# Minibinder substitutions against an Aspergillus C-type lectin domain-containing protein

The target is a C-type lectin domain-containing protein from Aspergillus, or possibly one domain of it.

Target sequence: MLFAIASLLTTALAAQGALAASTTSTLGTQHCHSADQYGKYKDVKARVQQFGASMACYKKGGIISSGDSPISWYVTGANDKPGYNYGISWIDGCEGEPQNSSTPVDGATCEDLLIGNWKNCNNNGAGGWIDAGCVRYTFYPSV

Starting binder: MRRLSREEAEALLASTNLGPPIELLDRDGNRFPFYEVVDADGRSYFLFRDEERDEVVAFERDAA

Folding the sequences together gives this model.
């Protein structure tokens, strides 16, 4: 396999195309929101954030393309703050084929990315965002 | 986190006793009760009854 790729320069280009054909996107770096923006919502509960992420992906996951309206999902406790806000959107101006938002990359699910937007953002629970190909996954707390 | 198949979710429900749910609301006040469930092997799950789709939905949580 590697020898065949090395034998043909066009095979190396075809190998890049084959990776694209495996329908996985390139995972971007984690970005975290400013703590000043969301600092008063330190009361995010991990269990609620995780379930909200699962529901966002279950209710709103699917094929997303350039020009689609941003997808949002919101939950809160019966009498509680904060609100739990999840976003899945096509990056404005990004050129690419439609993507399945439920399966953004090999080894990680929609849920993993939305959960990571809080768990990996050590900024008073302000949440963050991460991109997979042309799709942006976002979490933030609110009133 | 892994979403369980319908068959797996139904088997989980049949094999466990549910405690009280945790109730979440959307912006319109629709309720989304869910349960925390632990199976015989100690694996942890969220379980949700989707009344609109008449469906049991469950998610296996990552190991602690």
């Amino acid at each position: 396999m590697l020898f065949a790729i090395a034998s043909l320069l066009t095979t190396a280009l075809a190998a890049q195309g084959a990776l694209a054909a495996s329908t996985t996107s390139t995972l971007g770096t984690q970005h975290c929101h400013s703590a000043d923006q969301y600092g008063k919502y330190k009361d995010v509960k991990a269990r609620v954030q995780q379930f909200g992420a699962s529901m966002a992906c279950y209710k709103k996951g699917g094929i997303i393309s350039s020009g689609d309206s941003p997808i949002s999902w919101y939950v809160t406790g019966a009498n509680d703050k904060p609100g739990y806000n999840y976003g899945i959107s096509w990056i404005d101006g990004c050129e690419g084929e439609p993507q399945n938002s439920s399966t953004p990359v090999d080894g990680a699910t929609c849920e993993d990315l939305l959960i990571g937007n809080w768990k990996n953002c050590n900024n008073n629970g302000a949440g963050g965002w991460i991109d997979a190909g042309c799709v942006r996954y976002t979490f933030y707390p609110s009133v | 986190m892994r979403r369980l198949s319908r068959e797996e979710a139904e088997a989980l429900l049949a094999s466990t006793n549910l405690g009280p749910p945790i109730e979440l609301l959307d912006r319109d006040g629709n309720r989304f009760p869910f349960y925390e469930v632990v199976d015989a092997d100690g694996r942890s799950y969220f379980l949700f009854r989707d009344e609109e789709r008449d469906e049991v939905v469950a998610f296996e949580r990552d190991a602690a």

All structures and binding effects described here are computed predictions, not measurements.

## 1. M1N/E36F/D50I

With M1N/E36F/D50I, predicted binding goes down sharply from the starting binder, the initial parent sequence. The mutant has no reliable pose. It removes the acids that pair binder Glu36 with target Arg47 and binder Asp50 with target Lys59, which may contribute.

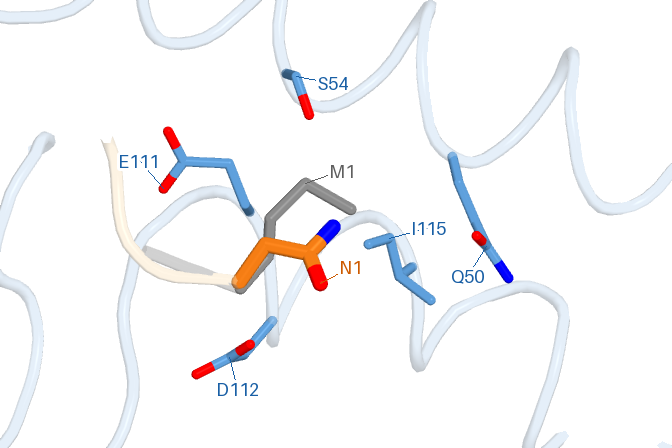
M1N overlaid on the parent pose near target Glu111, Asp112 and Ile115, with the old side chain gray, the new one orange and target residues blue. Here and below, any dashes link polar atoms that lie close in one sampled model; the discussion ignores those that don't recur across predictions.

## 2. F34I/F46Y/E52Y

Once F34I/F46Y/E52Y is made, the modelled interaction is severely undermined, and the binder cannot be placed confidently. In the parent sequence, Phe34 and Phe46 both rest against target Phe51, and Glu52 pairs with target Lys59. Disturbing any of these could be responsible.

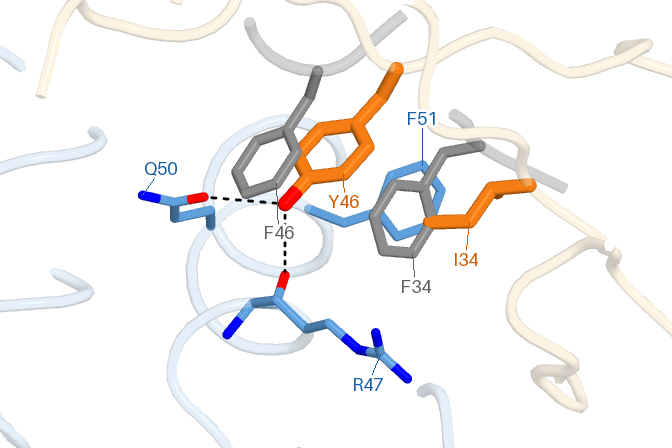
F46Y and F34I beside target Arg47, Gln50 and Phe51.

## 3. I22D/D62P/A64L

If the binder is given I22D/D62P/A64L, it is predicted to bind better. Asp22 gains a salt bridge to target Arg47, where isoleucine made no steady contact. Pro62 removes a negative charge near target Asp112 and meets target Gln50 and Ile115, while Leu64 makes only glancing contact. Better charge matching plausibly helps, and this mutant becomes the parent sequence.

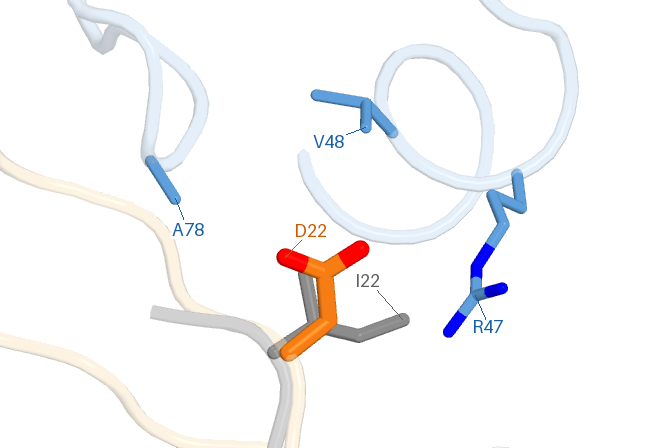
I22D with target Arg47, Val48 and Ala78.

## 4. L25E/F32Q/E36R

Here L25E/F32Q/E36R greatly lowers predicted binding, leaving no dependable pose. Gln32 replaces a ring that lay against target Met55, Lys59 and Trp73, and Arg36 reverses the charge facing target Arg47. Lost packing and repulsion are both possible causes.

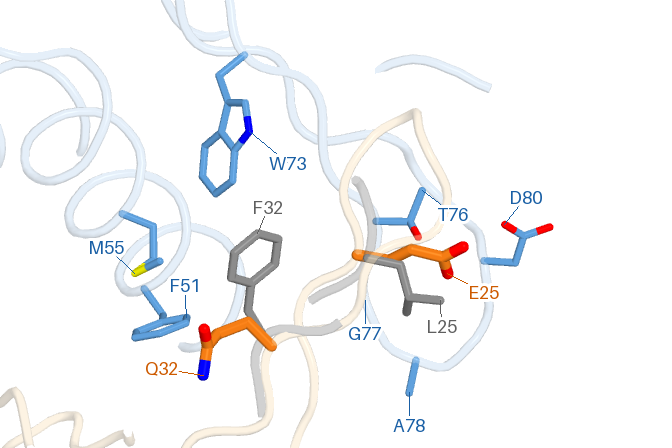
F32Q and L25E overlaid on the parent pose near target Met55, Trp73 and Thr76.

## 5. E23Y/R27M/A63Y

With E23Y/R27M/A63Y, computed binding stays about where it was. Met27 lies against target Tyr74 as arginine did, suggesting that this contact needs no charge. Both new tyrosines only graze the target. The parent sequence is kept.

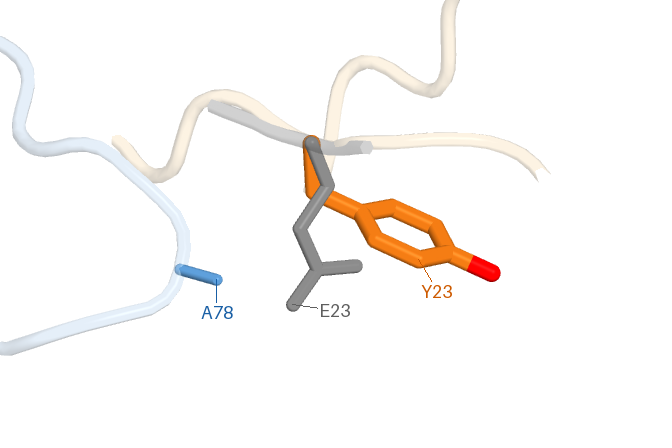
E23Y beside target Ala78.

## 6. L25I/S44P/E60L

Once L25I/S44P/E60L is made, the predicted interaction is strengthened. Ile25 keeps the backbone hydrogen bond to target Thr76, and binder positions 44 and 60 make no steady contact before or after. Isoleucine generally suits strands, but the contacts do not explain the gain. All three substitutions enter the parent sequence.

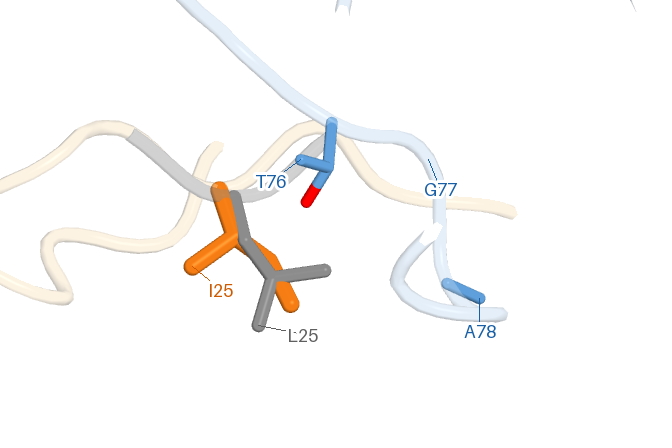
L25I alongside target Thr76, Gly77 and Ala78.

## 7. E23M/F34G/F59R

Given E23M/F34G/F59R, the binder is expected to bind far worse. No convincing pose emerges. Binder Phe34 and Phe59 both covered target Phe51, with Phe59 also reaching target Ser54, Met55 and Tyr58. Glycine and a charged arginine probably suit this largely nonpolar helix face poorly.

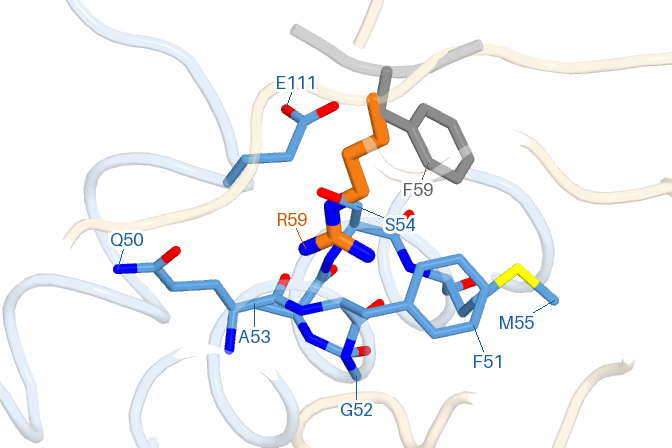
F59R overlaid on the parent pose near target Phe51, Ser54 and Met55.

## 8. E23Y/D50S/R61H

Here E23Y/D50S/R61H lowers modelled binding steeply. Ser50 loses aspartate's hydrogen bond to target Tyr58, while His61 leans on target Arg47. The pose shifts, and Tyr23 takes over from Ile25 in backbone pairing with target Thr76. Since mutant 5 tolerates E23Y, suspicion falls more on the other substitutions.

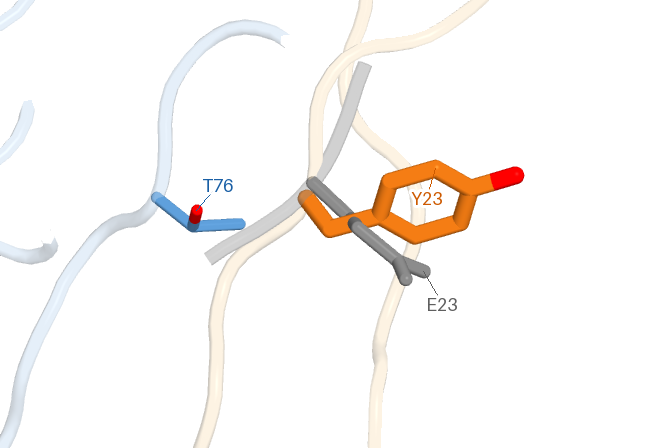
E23Y near target Thr76, with the parent binder overlaid on the new pose.

## 9. R3G/F59I/R61Y

With R3G/F59I/R61Y, predicted binding goes down. Gly3 gives up arginine's contact with target Tyr58. Ile59 still reaches that residue but loses target Phe51, Ser54 and Met55, and Tyr61 only brushes target Gln50. Thinner coverage of the helix may explain the decline.

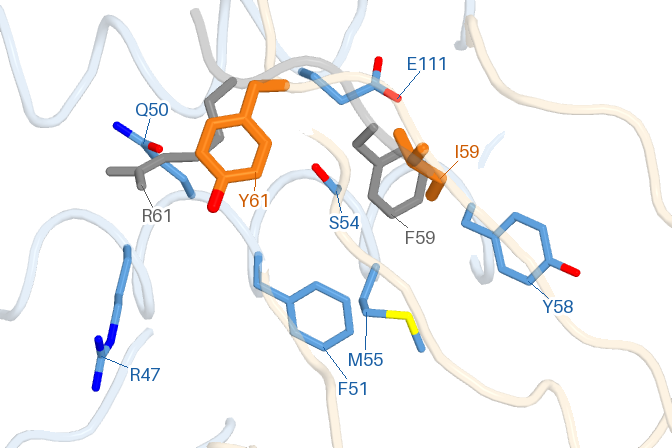
F59I and R61Y with target Gln50, Phe51, Met55 and Tyr58.

## 10. R3Q/E23K/E55F

Once R3Q/E23K/E55F is made, the computed interaction is badly weakened, and the pose is uncertain. In the parent sequence, Arg3 touches target Tyr58, Glu23 touches target Ala78, and Glu55 has no steady partner. These modest contacts do not explain so large a loss.

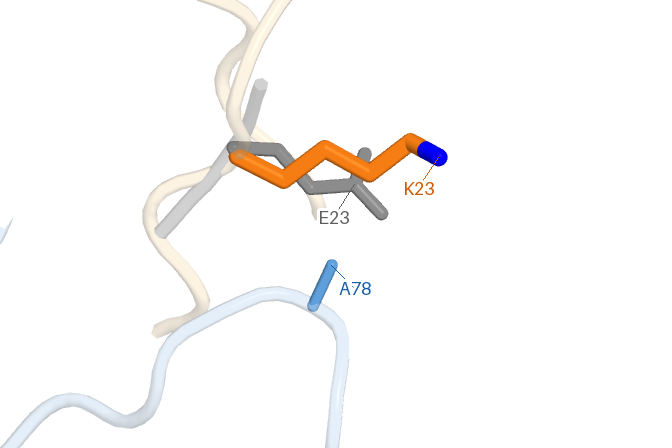
E23K overlaid on the parent pose beside target Ala78.

## 11. D26L/F34W/F46L

If the binder carries D26L/F34W/F46L, it is predicted to bind much worse, with no reliable placement. Leu46 replaces a ring that lay on target Arg47, Gln50 and Phe51, Trp34 adds bulk nearby, and Leu26 replaces an acid skirting target Trp73 to Val75. Their effects cannot be separated here.

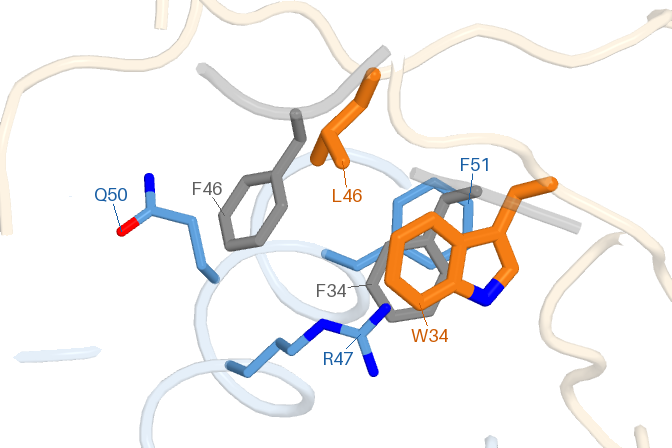
F46L and F34W with target Arg47, Gln50 and Phe51.

## 12. I25M/F48I/L64V

Here I25M/F48I/L64V lowers predicted binding. Met25 keeps the backbone pairing, and Ile48 still meets target Phe51, Met55 and Tyr58. However, binder Phe32 and Phe59 lose target Met55, suggesting a looser aromatic cluster. Val64 also lacks leucine's backbone hydrogen bond to target Lys119.

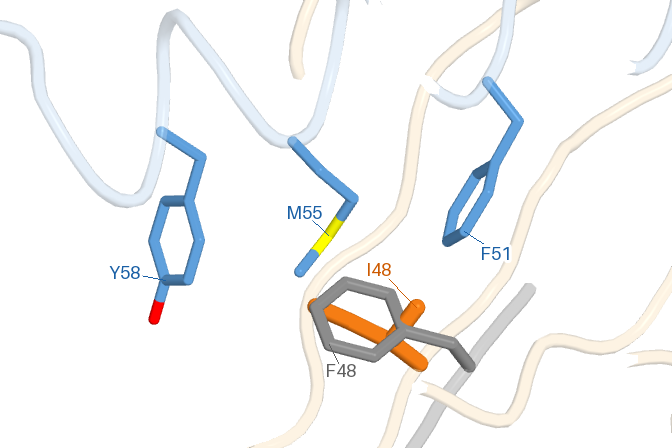
F48I against target Phe51, Met55 and Tyr58.

## 13. R2M/F34V/E36Y

With R2M/F34V/E36Y, modelled binding falls a long way. Val34 still touches target Phe51, Tyr36 adds a hydrogen bond to target Arg47, and Met2 loses only a marginal contact. Binder Phe59 comes away from target Phe51, so poorer packing around the smaller valine may contribute.

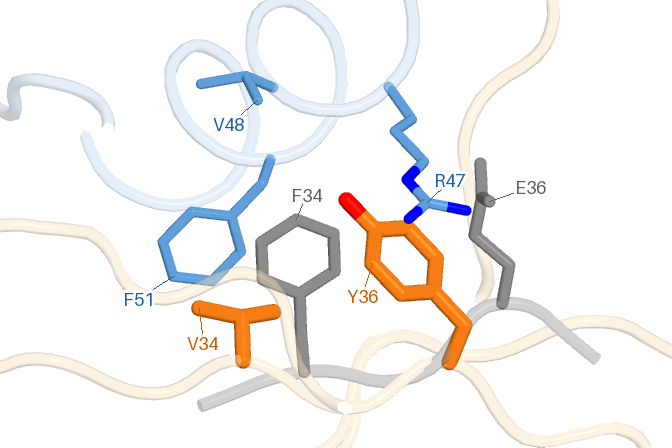
E36Y and F34V with target Arg47, Val48 and Phe51.

## 14. M1S/F32Y/A63P

Once M1S/F32Y/A63P is made, the predicted interaction is stronger. Tyr32 keeps phenylalanine's contact with target Met55 and adds target Trp73. Pro63 gains a backbone hydrogen bond to target Gln50, while Ser1 stays peripheral. Broader ring packing and a stiffer tail could both help. This mutant becomes the parent sequence.

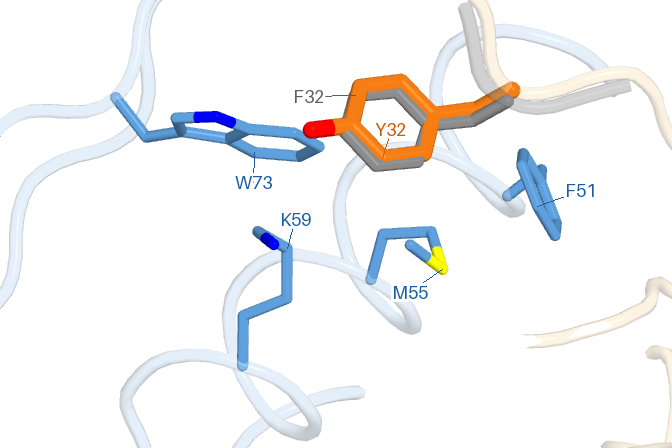
F32Y among target Phe51, Met55, Lys59 and Trp73.

## 15. R27Q/F34W/E55A

Given R27Q/F34W/E55A, the binder is expected to bind about as well as before. Gln27 adds hydrogen bonds to the backbone of target Tyr74, Trp34 keeps target Val48 and Phe51 while adding Arg47, and Ala55 loses a faint contact. A larger ring evidently can fit at position 34, but the parent sequence stays unchanged.

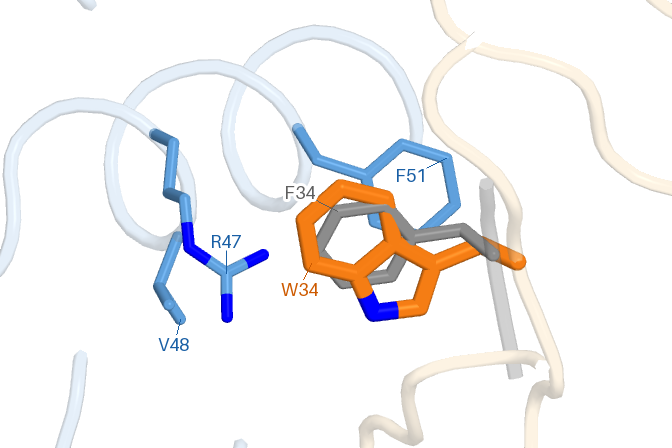
F34W against target Arg47, Val48 and Phe51.

## 16. E23A/Y32R/R61D

Here E23A/Y32R/R61D sharply lowers computed binding, and no trustworthy pose remains. Asp61 removes a like charge near target Arg47, and Ala23 shortens a side chain beside target Ala78. Any electrostatic relief may be outweighed by Arg32 replacing the ring on target Met55 and Trp73.

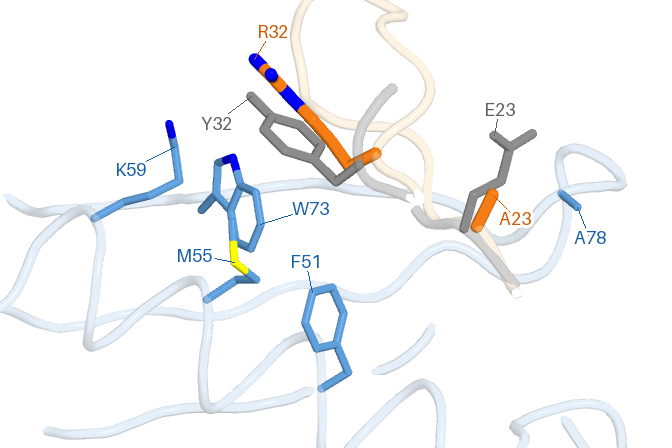
Y32R and E23A overlaid on the parent pose near target Met55, Trp73 and Ala78.

## 17. E23I/R27T/F46E

With E23I/R27T/F46E, predicted binding drops heavily. Ile23 pairs with the backbone of target Ala78, and Thr27 stays on target Tyr74. Glu46 forms a salt bridge with target Arg47, but binder Glu36 loses its own. A carboxylate is probably a poor replacement for a ring beside target Phe51.

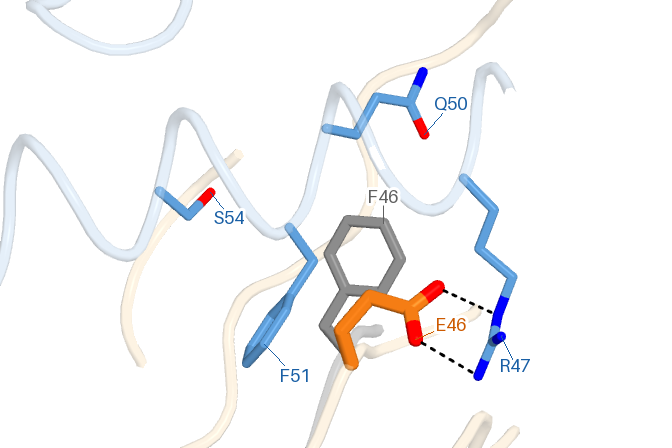
F46E with target Arg47, Gln50, Phe51 and Ser54.

## 18. L24F/F46Y/F48Y

Once L24F/F46Y/F48Y is made, the modelled interaction is undermined. Phe24 reaches further, including to target Val48 and Gly52, but leaves target Trp73. Tyr46 adds a hydrogen bond to target Gln50, while Tyr48 loses target Tyr58. Crowding or burial of hydroxyls may outweigh the new contacts.

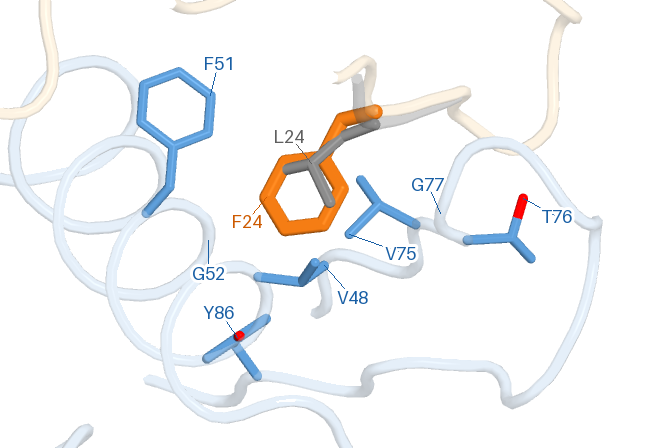
L24F among target Val48, Phe51, Gly52 and Val75.

## 19. E23N/F34V/F48P

If the binder is given E23N/F34V/F48P, it is predicted to bind far worse. The pose shifts: Val34 loses target Val48, Pro48 loses target Met55 and Tyr58, and Asn23 only skims target Ala78. Two rings are gone, and proline, lacking a backbone NH, may also distort its strand.

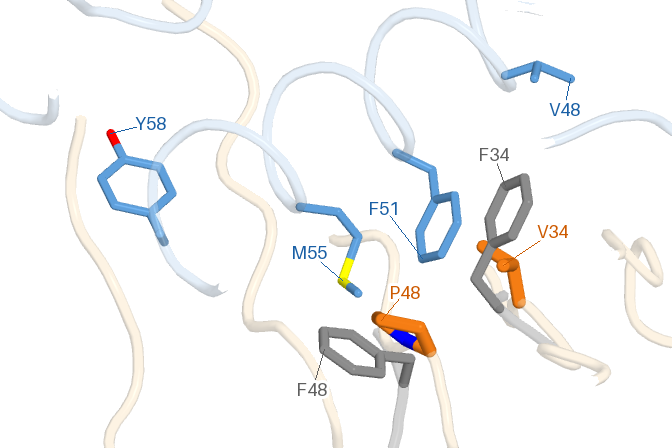
F48P and F34V with target Val48, Phe51, Met55 and Tyr58.

## Final design

Mutant 14 is the best design, with predicted binding far better than the starting binder's and a confidently modelled interface. It combines I22D/D62P/A64L, L25I/S44P/E60L and M1S/F32Y/A63P.

Final sequence: SRRLSREEAEALLASTNLGPPDELIDRDGNRYPFYEVVDADGRPYFLFRDEERDEVVAFLRPPL

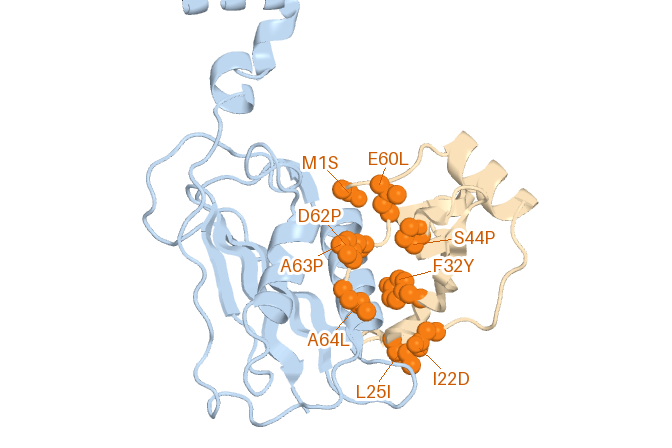
The final complex, with the target pale blue, the binder pale orange and side chains that differ from the start as orange spheres.

## What the target wants

The predictions favor an aromatic sheet face against the target helix bearing Phe51, Met55 and Tyr58. Binder Phe46, Phe48 and Phe59 supply it, together with tyrosine or phenylalanine at 32 and phenylalanine or, in one combination, tryptophan at 34. Alongside, binder Leu24 fits against target Phe51, Trp73 and Val75, and the backbone of binder Ile25 pairs with target Thr76.

Around this core, the favored design has acids at 22 and 36 for target Lys45 and Arg47, and Asp50 hydrogen-bonded to target Tyr58. Its uncharged Pro62, Pro63 and Leu64 tail meets target Gln50, Ile115 and Lys119. Binder position 27 appears more permissive.

Because substitutions come in groups, individual roles remain inferences. Still, every mutant that trades a core ring for an aliphatic, polar or charged residue has weaker predicted binding. The predictions also argue against removing the acids at 36 and 50 or enlarging several core residues together, even when new contacts appear.